Side-chain swaps in a minibinder against a Bacteroidota helix-turn-helix protein

The surface covered by the binder lay on a helix-turn-helix protein from Bacteroidota, whose sequence here may represent a single domain. It comprised a largely polar helical face, the adjoining loop, a more hydrophobic helix and a loop near the C-terminus.

Target sequence: MSILSENLRYLRAQKKCSQQHVANGLIISRGRYAKYEDGKSEPPLDILKLISIYFKVSIDFLISADLRNVPEGDRELVYCYPGRISNIT

The binder was an 81-residue chain of four helices, with the starting sequence: PSPRARLYAARAAAMSVEEFYEELARALDRADHLRRRSRSPEIRRRAARYIRRLNRARTEKSEERLLELYGELADFLDEVQ

The predicted pose of the binder on its target:
Amino acid sequence: MSILSENLRYLRAQKKCSQQHVANGLIISRGRYAKYEDGKSEPPLDILKLISIYFKVSIDFLISADLRNVPEGDRELVYCYPGRISNIT
Amino acid sequence: PSPRARLYAARAAAMSVEEFYEELARALDRADHLRRRSRSPEIRRRAARYIRRLNRARTEKSEERLLELYGELADFLDEVQ
């Protein structure tokens, strides 16, 4: 199990949602998402970016820190994504 | 796209990126349900098509296309409700 895979399970548990629901928010299959949670596959960078957006957690924290030990208010400290989808297009 | 689909796309464009992806998750939950459980073969095919088109738009990294497809999906979900 990796830091990322454990953090994904924790974040989904905090949102109280299914693997299918998260997979739908990332627009990937449930099976592909499940492999990330089980530590059997690592997401490519574009999916890791979507994970960061979806859960509101910086990539640095996602891959480097046990989020159980990070207060929720601190999880976004290095979050640099646009505030609105229209600013991307 | 219909006027309602354009309205949904415009509303989505004004959301934060986090809000948009959560709304998309909810819409895709409903589309997946229709694909699996609708008694109408046409509705099952339409739901499956939206899921595939959204997956392609994500793979091609086209945020503009994601917004357009979300608007069309939301309109479809209201139509069949």

All structures, and the effect of every swap, were inferred from computational predictions and were not measured. Each mutant was made from, and ranked against, the best design up to that point, termed the template.

Following Arg58Val, the complex was predicted to be far less stable. Arg58, in the binder's third helix, had hydrogen-bonded to the backbone of target Ile27 and lain against Ile27, Ile28, Ile47 and Leu50. Valine is short and has no side-chain donor, so it probably could fill neither role, and the mutant could not be placed reliably on the target.

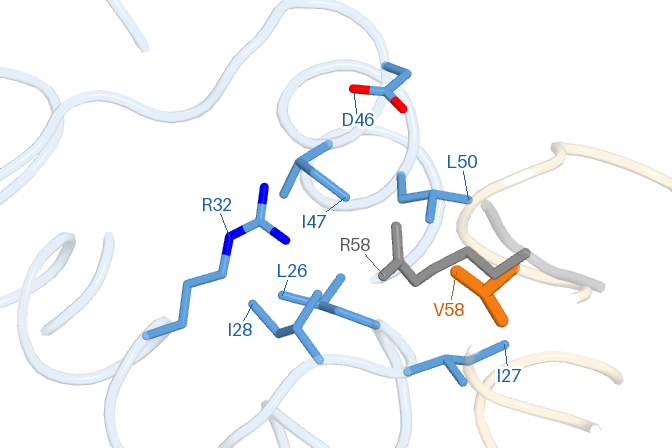
Arg58Val laid onto the earlier design's pose, with the old side chain in gray, the new one in orange and target residues, including Ile27, Ile47 and Leu50, in blue. Throughout, dashed lines are the polar contacts of just the one model drawn; the text follows the consensus of the predictions, so the two can differ.

If Glu22Lys was applied to the binder, predicted binding fell sharply. Glu22, in the second helix, had formed a salt bridge with target Lys15 and hydrogen bonds with His21 and Tyr54. No dependable binding mode emerged with lysine, which would presumably put like charges together while removing a hydrogen-bond acceptor.

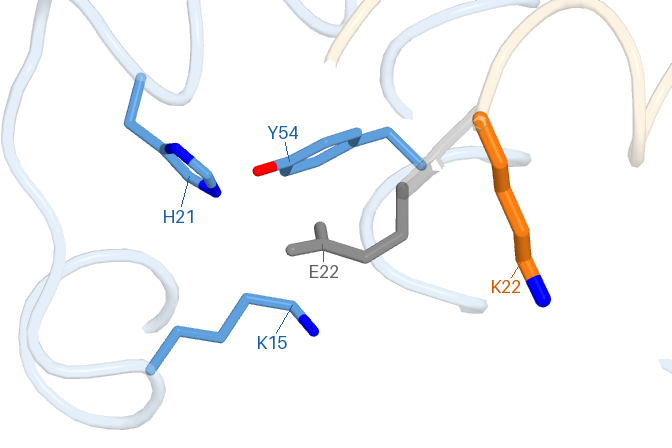
Glu22Lys with target Lys15, His21 and Tyr54.

When Ala25Leu was introduced into the template, modelled binding was greatly weakened. This second-helix alanine had rested against target His21 and Asn24. A methyl group lets helices approach closely, and leucine may have been too large for the gap, although the mutant's geometry was too uncertain to confirm a clash.

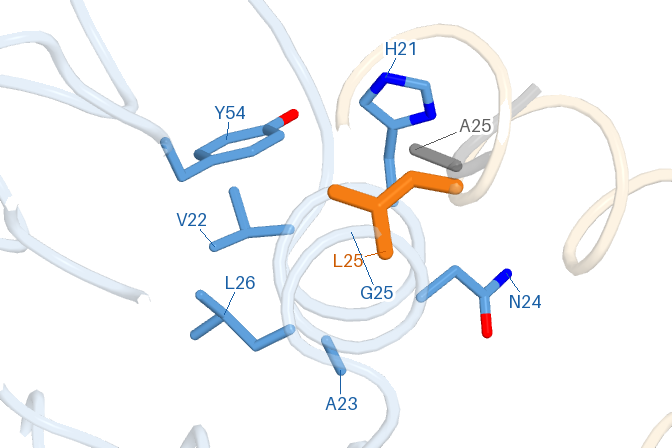
Ala25Leu laid onto the earlier design's pose, near target His21, Asn24 and Gly25.

In brief, the prediction for Leu24Phe was far worse. Leu24, also in the binder's second helix, had made hydrophobic contact with target Ile27. Phenylalanine preserved that character yet gave no convincing complex, suggesting that a rigid ring fitted poorly against the target or within the binder itself.

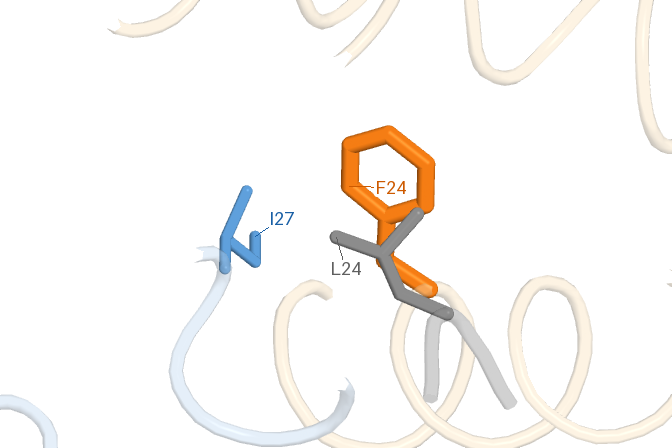
Leu24Phe beside target Ile27.

After the Asp32Asn swap, the computed complex was less stable. Both residues, at this position further along the binder's second helix, hydrogen-bonded to target Asn24, so the contacts did not explain the decline. One possibility is that a charged carboxylate made a better partner for the target's amide than another neutral amide did.

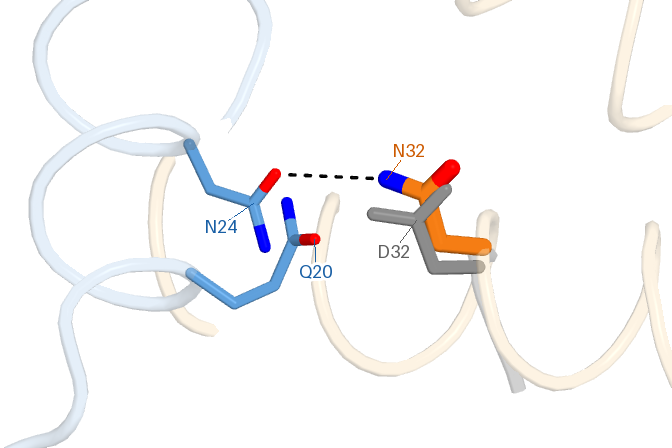
Asp32Asn with target Gln20 and Asn24.

With Lys61Tyr applied, expected binding dropped steeply. Lys61, in the loop between the binder's third and fourth helices, had lain against target Asp46. No salt bridge was seen, but a flexible, positive side chain plausibly suited that acidic neighbour better than a bulky neutral ring. The mutant's position on the target was unresolved.

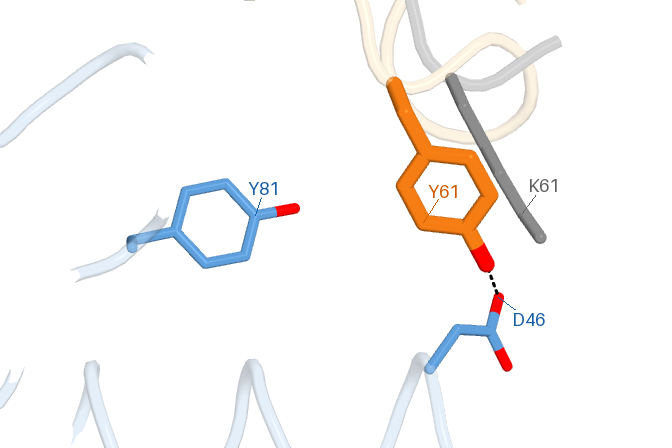
Lys61Tyr with target Asp46 and Tyr81.

Introducing Ala25Ile severely weakened predicted binding. The alanine's close fit against target His21 and Asn24 gave way to an ill-defined complex. Isoleucine branches near the backbone and is less favorable in helices, but because leucine had also fared badly, excess bulk was the simpler explanation for both.

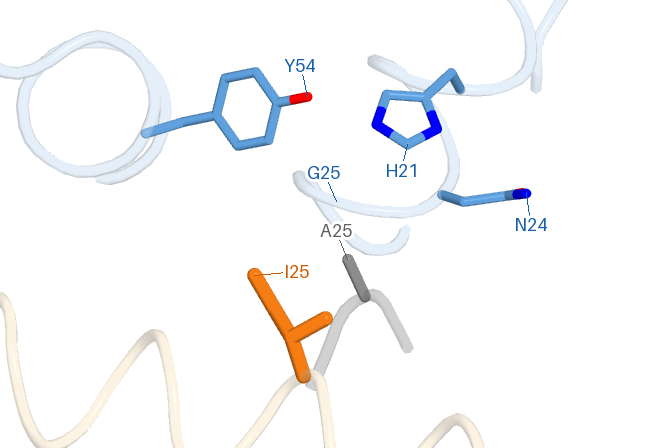
Ala25Ile with target His21, Asn24, Gly25 and Tyr54.

The computed verdict on Arg58Glu was much worse. The binder's arginine had been close to the like charge of target Arg32, which a glutamate might have complemented. However, glutamate cannot donate a hydrogen bond to the backbone of target Ile27, and it has less hydrocarbon to lay against the nearby nonpolar residues. These losses probably dominated, though no trustworthy arrangement was obtained.

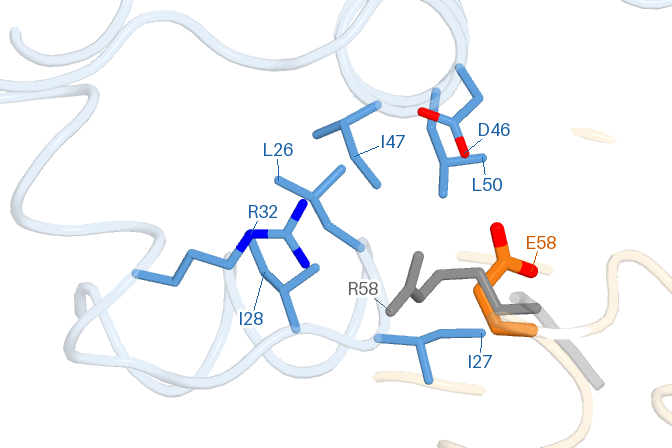
Arg58Glu with target Ile27, Arg32, Asp46 and their neighbours.

Following Glu18Asp, the modelled complex was far less stable. Glu18, near the start of the binder's second helix, had lain alongside target Lys56. Aspartate has the same charge but is one methylene shorter and a poorer helix former. Either difference could have mattered, but this modest contact did not readily explain so large a decline, and the mutant's own contacts were uncertain.

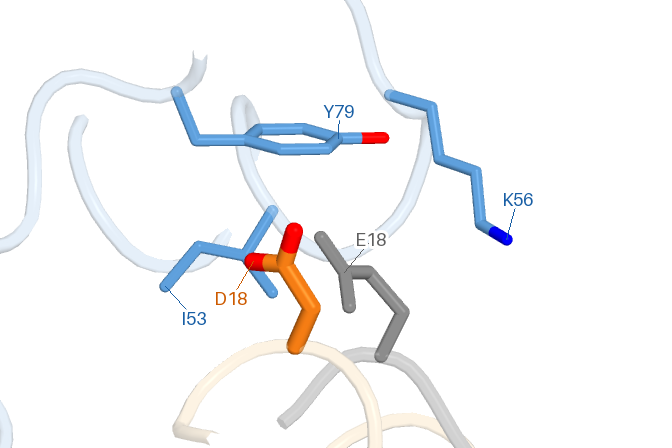
Glu18Asp with target Ile53, Lys56 and Tyr79.

If Arg58Lys was applied, predicted binding went down a long way. Lysine kept the charge, but the binder again lacked a well-defined placement. Taken with the valine and glutamate mutants, this suggested that the site around target Ile27 called for arginine's reach and its flat, hydrogen-bonding guanidinium group.

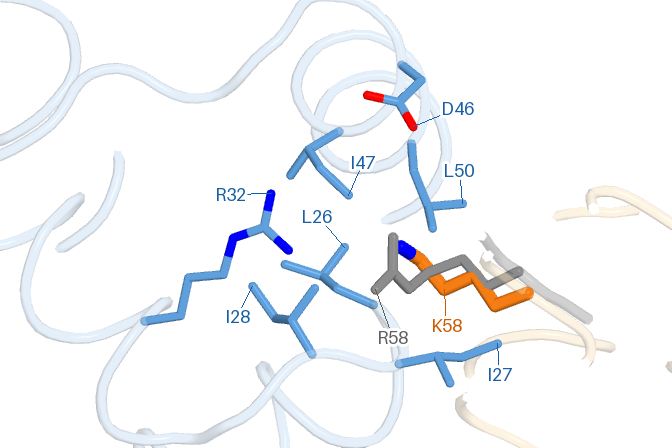
Arg58Lys with target Ile27, Ile28, Ile47, Leu50 and their neighbours.

When Asp29Ser was introduced, computed binding was much weakened. Asp29, in the binder's second helix, had hydrogen-bonded to target His21 and Asn24 while resting against the histidine. Serine can also form hydrogen bonds, but its short, uncharged side chain was probably unable to span both partners. The prediction did not settle on a complex.

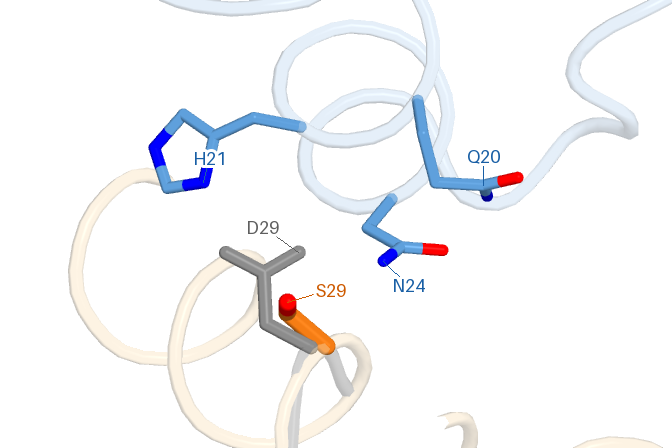
Asp29Ser laid onto the earlier design's pose, with target Gln20, His21 and Asn24.

In a word, the prediction for Ala13Asn was better. Ala13, in the binder's first helix, had hydrogen-bonded to target Ser86 through its backbone. Asparagine also bonded to Ser86, and its amide offers polar groups suited to a serine in a loop. Elsewhere, binder Val17 gained contact with target Gly83, and binder Glu63 with target Ile85, suggesting a closer fit to the C-terminal loop as a whole. This mutant became the template.

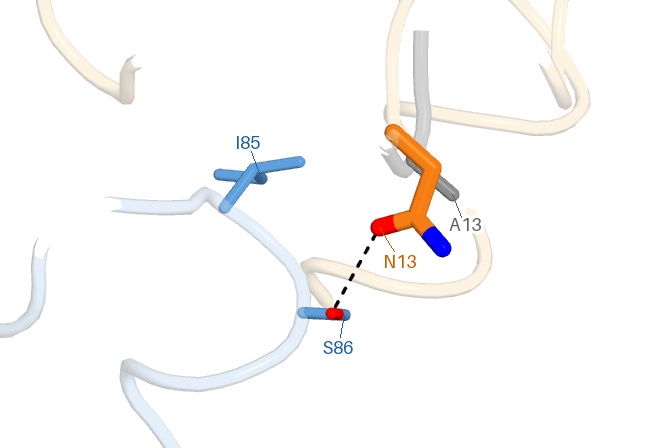
Ala13Asn with target Ile85 and Ser86.

Following Glu22Lys in the new template, the complex was again predicted to be far less stable. The glutamate had still bridged to target Lys15 and hydrogen-bonded to His21 and Tyr54, whereas the lysine mutant had no reliable orientation. Asn13 in the binder evidently could not compensate for the charge reversal.

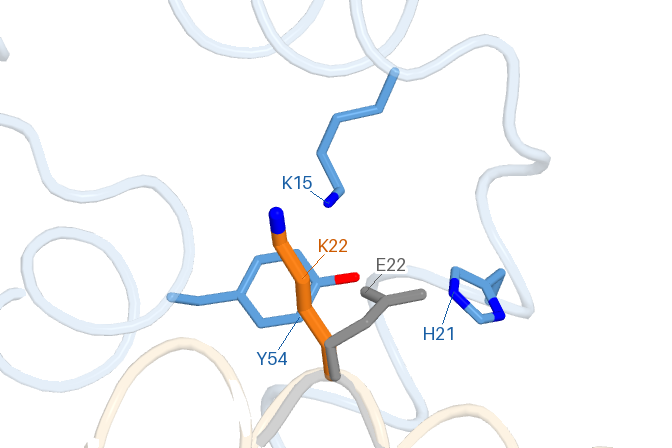
Glu22Lys laid onto the earlier design's pose, with target Lys15, His21 and Tyr54.

With Glu22Gln applied, expected binding also fell steeply, and the interface could not be defined. Glutamine is nearly the same size as glutamate and can hydrogen-bond, but it cannot form a salt bridge with target Lys15. Together with the lysine mutants, this implied that the site needed the carboxylate itself, and that merely avoiding a positive charge was insufficient.

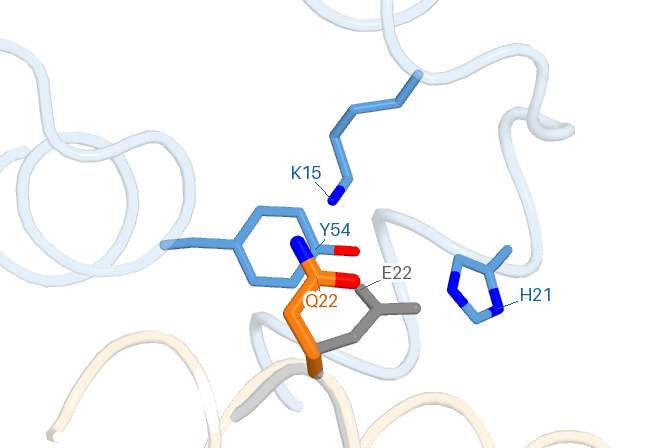
Glu22Gln laid onto the earlier design's pose, with target Lys15, His21 and Tyr54.

When Val17Pro was introduced, predicted binding was left essentially unchanged. Val17, at the beginning of the binder's second helix, had touched target Ile53, Gly83, Arg84, Ile85 and Ile88 and shared a backbone hydrogen bond with Gly83. Proline, which lacks a backbone NH, only grazed Ile53, and binder Tyr21 lost contact with target Ile85. These losses did not explain the neutral result, although proline is often comfortable in the first turn of a helix. The template kept its valine.

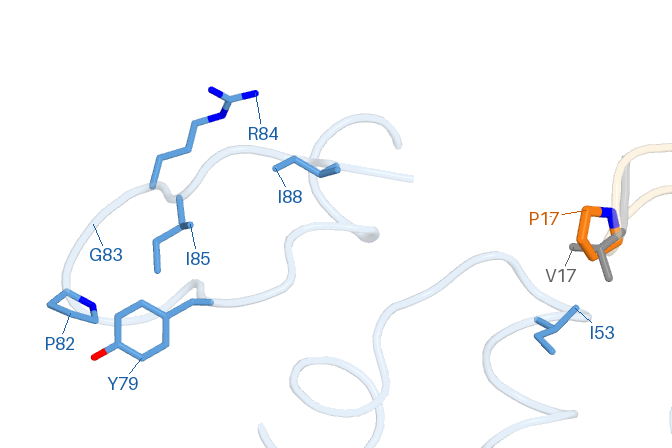
Val17Pro with target Ile53, Gly83, Arg84, Ile85 and Ile88.

Put briefly, Leu28Tyr was modelled as far worse. Leu28, in the binder's second helix, had lain against target Asn24, and no credible complex was found with tyrosine. As with the enlargements at binder positions 24 and 25, the likely difficulty was a lack of room along this face of the helix.

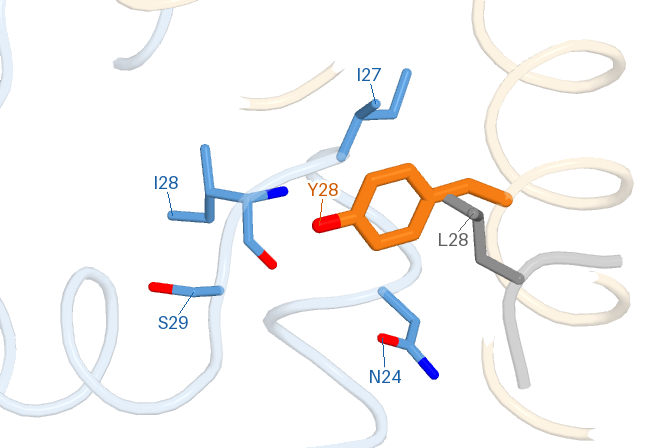
Leu28Tyr with target Asn24, Ile27, Ile28 and Ser29.

Following Ile51Tyr, the computed complex was more stable. Ile51, in the binder's third helix, had made no consistent contact with the target. The longer tyrosine lay against target Ile27 and Ile28 and hydrogen-bonded to the backbone of Ser29, so a ring tipped with a hydroxyl appeared well matched to this loop. Binder Arg58 lost contact with target Ile28 but gained a hydrogen bond to the backbone of Leu26, and binder Asp32 recovered its bond to target Asn24. This mutant, carrying both Asn13 and Tyr51, became the template.

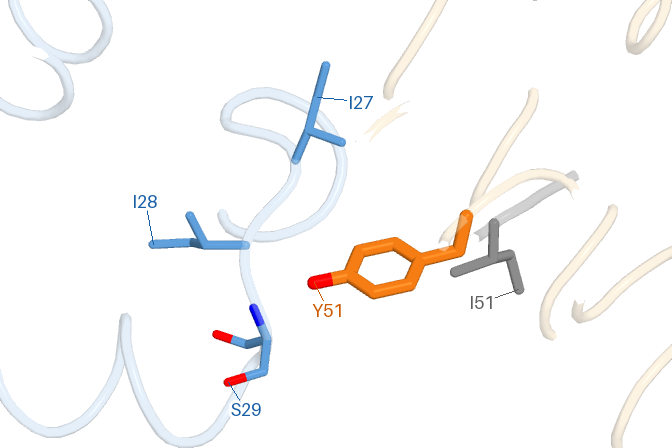
Ile51Tyr with target Ile27, Ile28 and Ser29.

If Val17Pro was applied to this template, predicted binding stayed about level. The valine's contacts with target Ile53 and Gly83 to Ile85, including the backbone hydrogen bond, gave way to glancing contacts with Ile53 and Pro82. Binder Tyr21 again parted from target Ile85. Similar results in two backgrounds suggested that these contacts were dispensable or that proline offset their loss, and valine was retained.

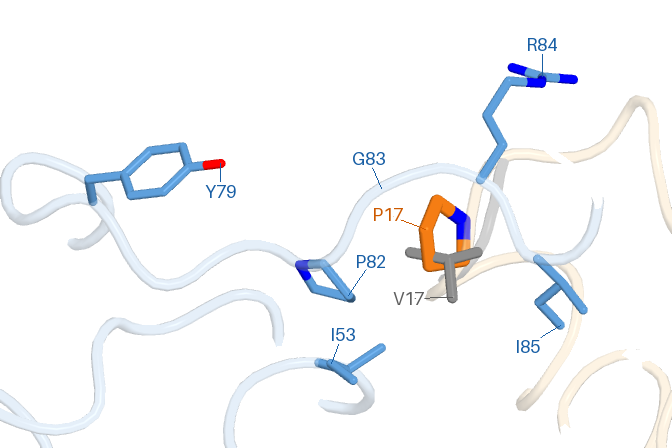
Val17Pro with target Ile53, Pro82, Gly83, Arg84 and Ile85.

Introducing Ser62Asp left modelled binding much the same. Neither residue, in the loop before the binder's fourth helix, made lasting contact with the target, so the added charge presumably had no partner there to attract or repel. The swap was not carried forward.

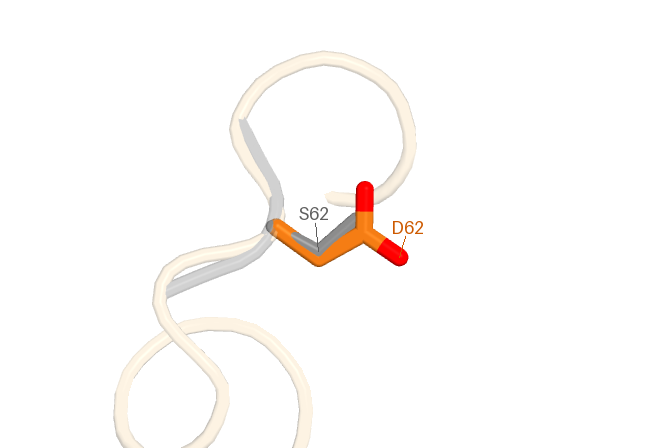
Ser62Asp, with no target residue close enough to be drawn.

The best design overall combined Ala13Asn and Ile51Tyr. It ranked far above the starting design, and its interface was predicted with confidence.

Final sequence: PSPRARLYAARANAMSVEEFYEELARALDRADHLRRRSRSPEIRRRAARYYRRLNRARTEKSEERLLELYGELADFLDEVQ

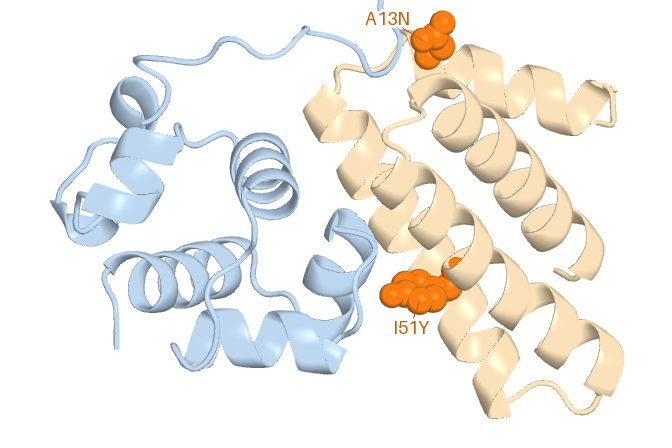
The whole final complex, with the target in pale blue, the binder in pale orange and the changed side chains, Asn13 and Tyr51, as orange spheres.

Taken together, the predictions favored a binder whose second helix met the target's polar face with acidic side chains: Glu22 for target Lys15, His21 and Tyr54, Asp29 for target His21 and Asn24, Glu18 beside target Lys56 and, less critically, Asp32 for target Asn24. Among these, they favored a small alanine at binder position 25 and leucines at 24 and 28. The target's loop around Ile27 was best served by arginine at binder position 58 and tyrosine at 51, each combining nonpolar contact with hydrogen bonding to the target's backbone. Asparagine was preferred at binder position 13, beside target Ser86, and lysine over tyrosine at 61, while positions 17 and 62 tolerated the swaps tried. The changes to avoid, according to the predictions, were adding bulk to the closely fitted face of the second helix, shortening its acidic side chains, removing or reversing their charge, and replacing Arg58, even with lysine.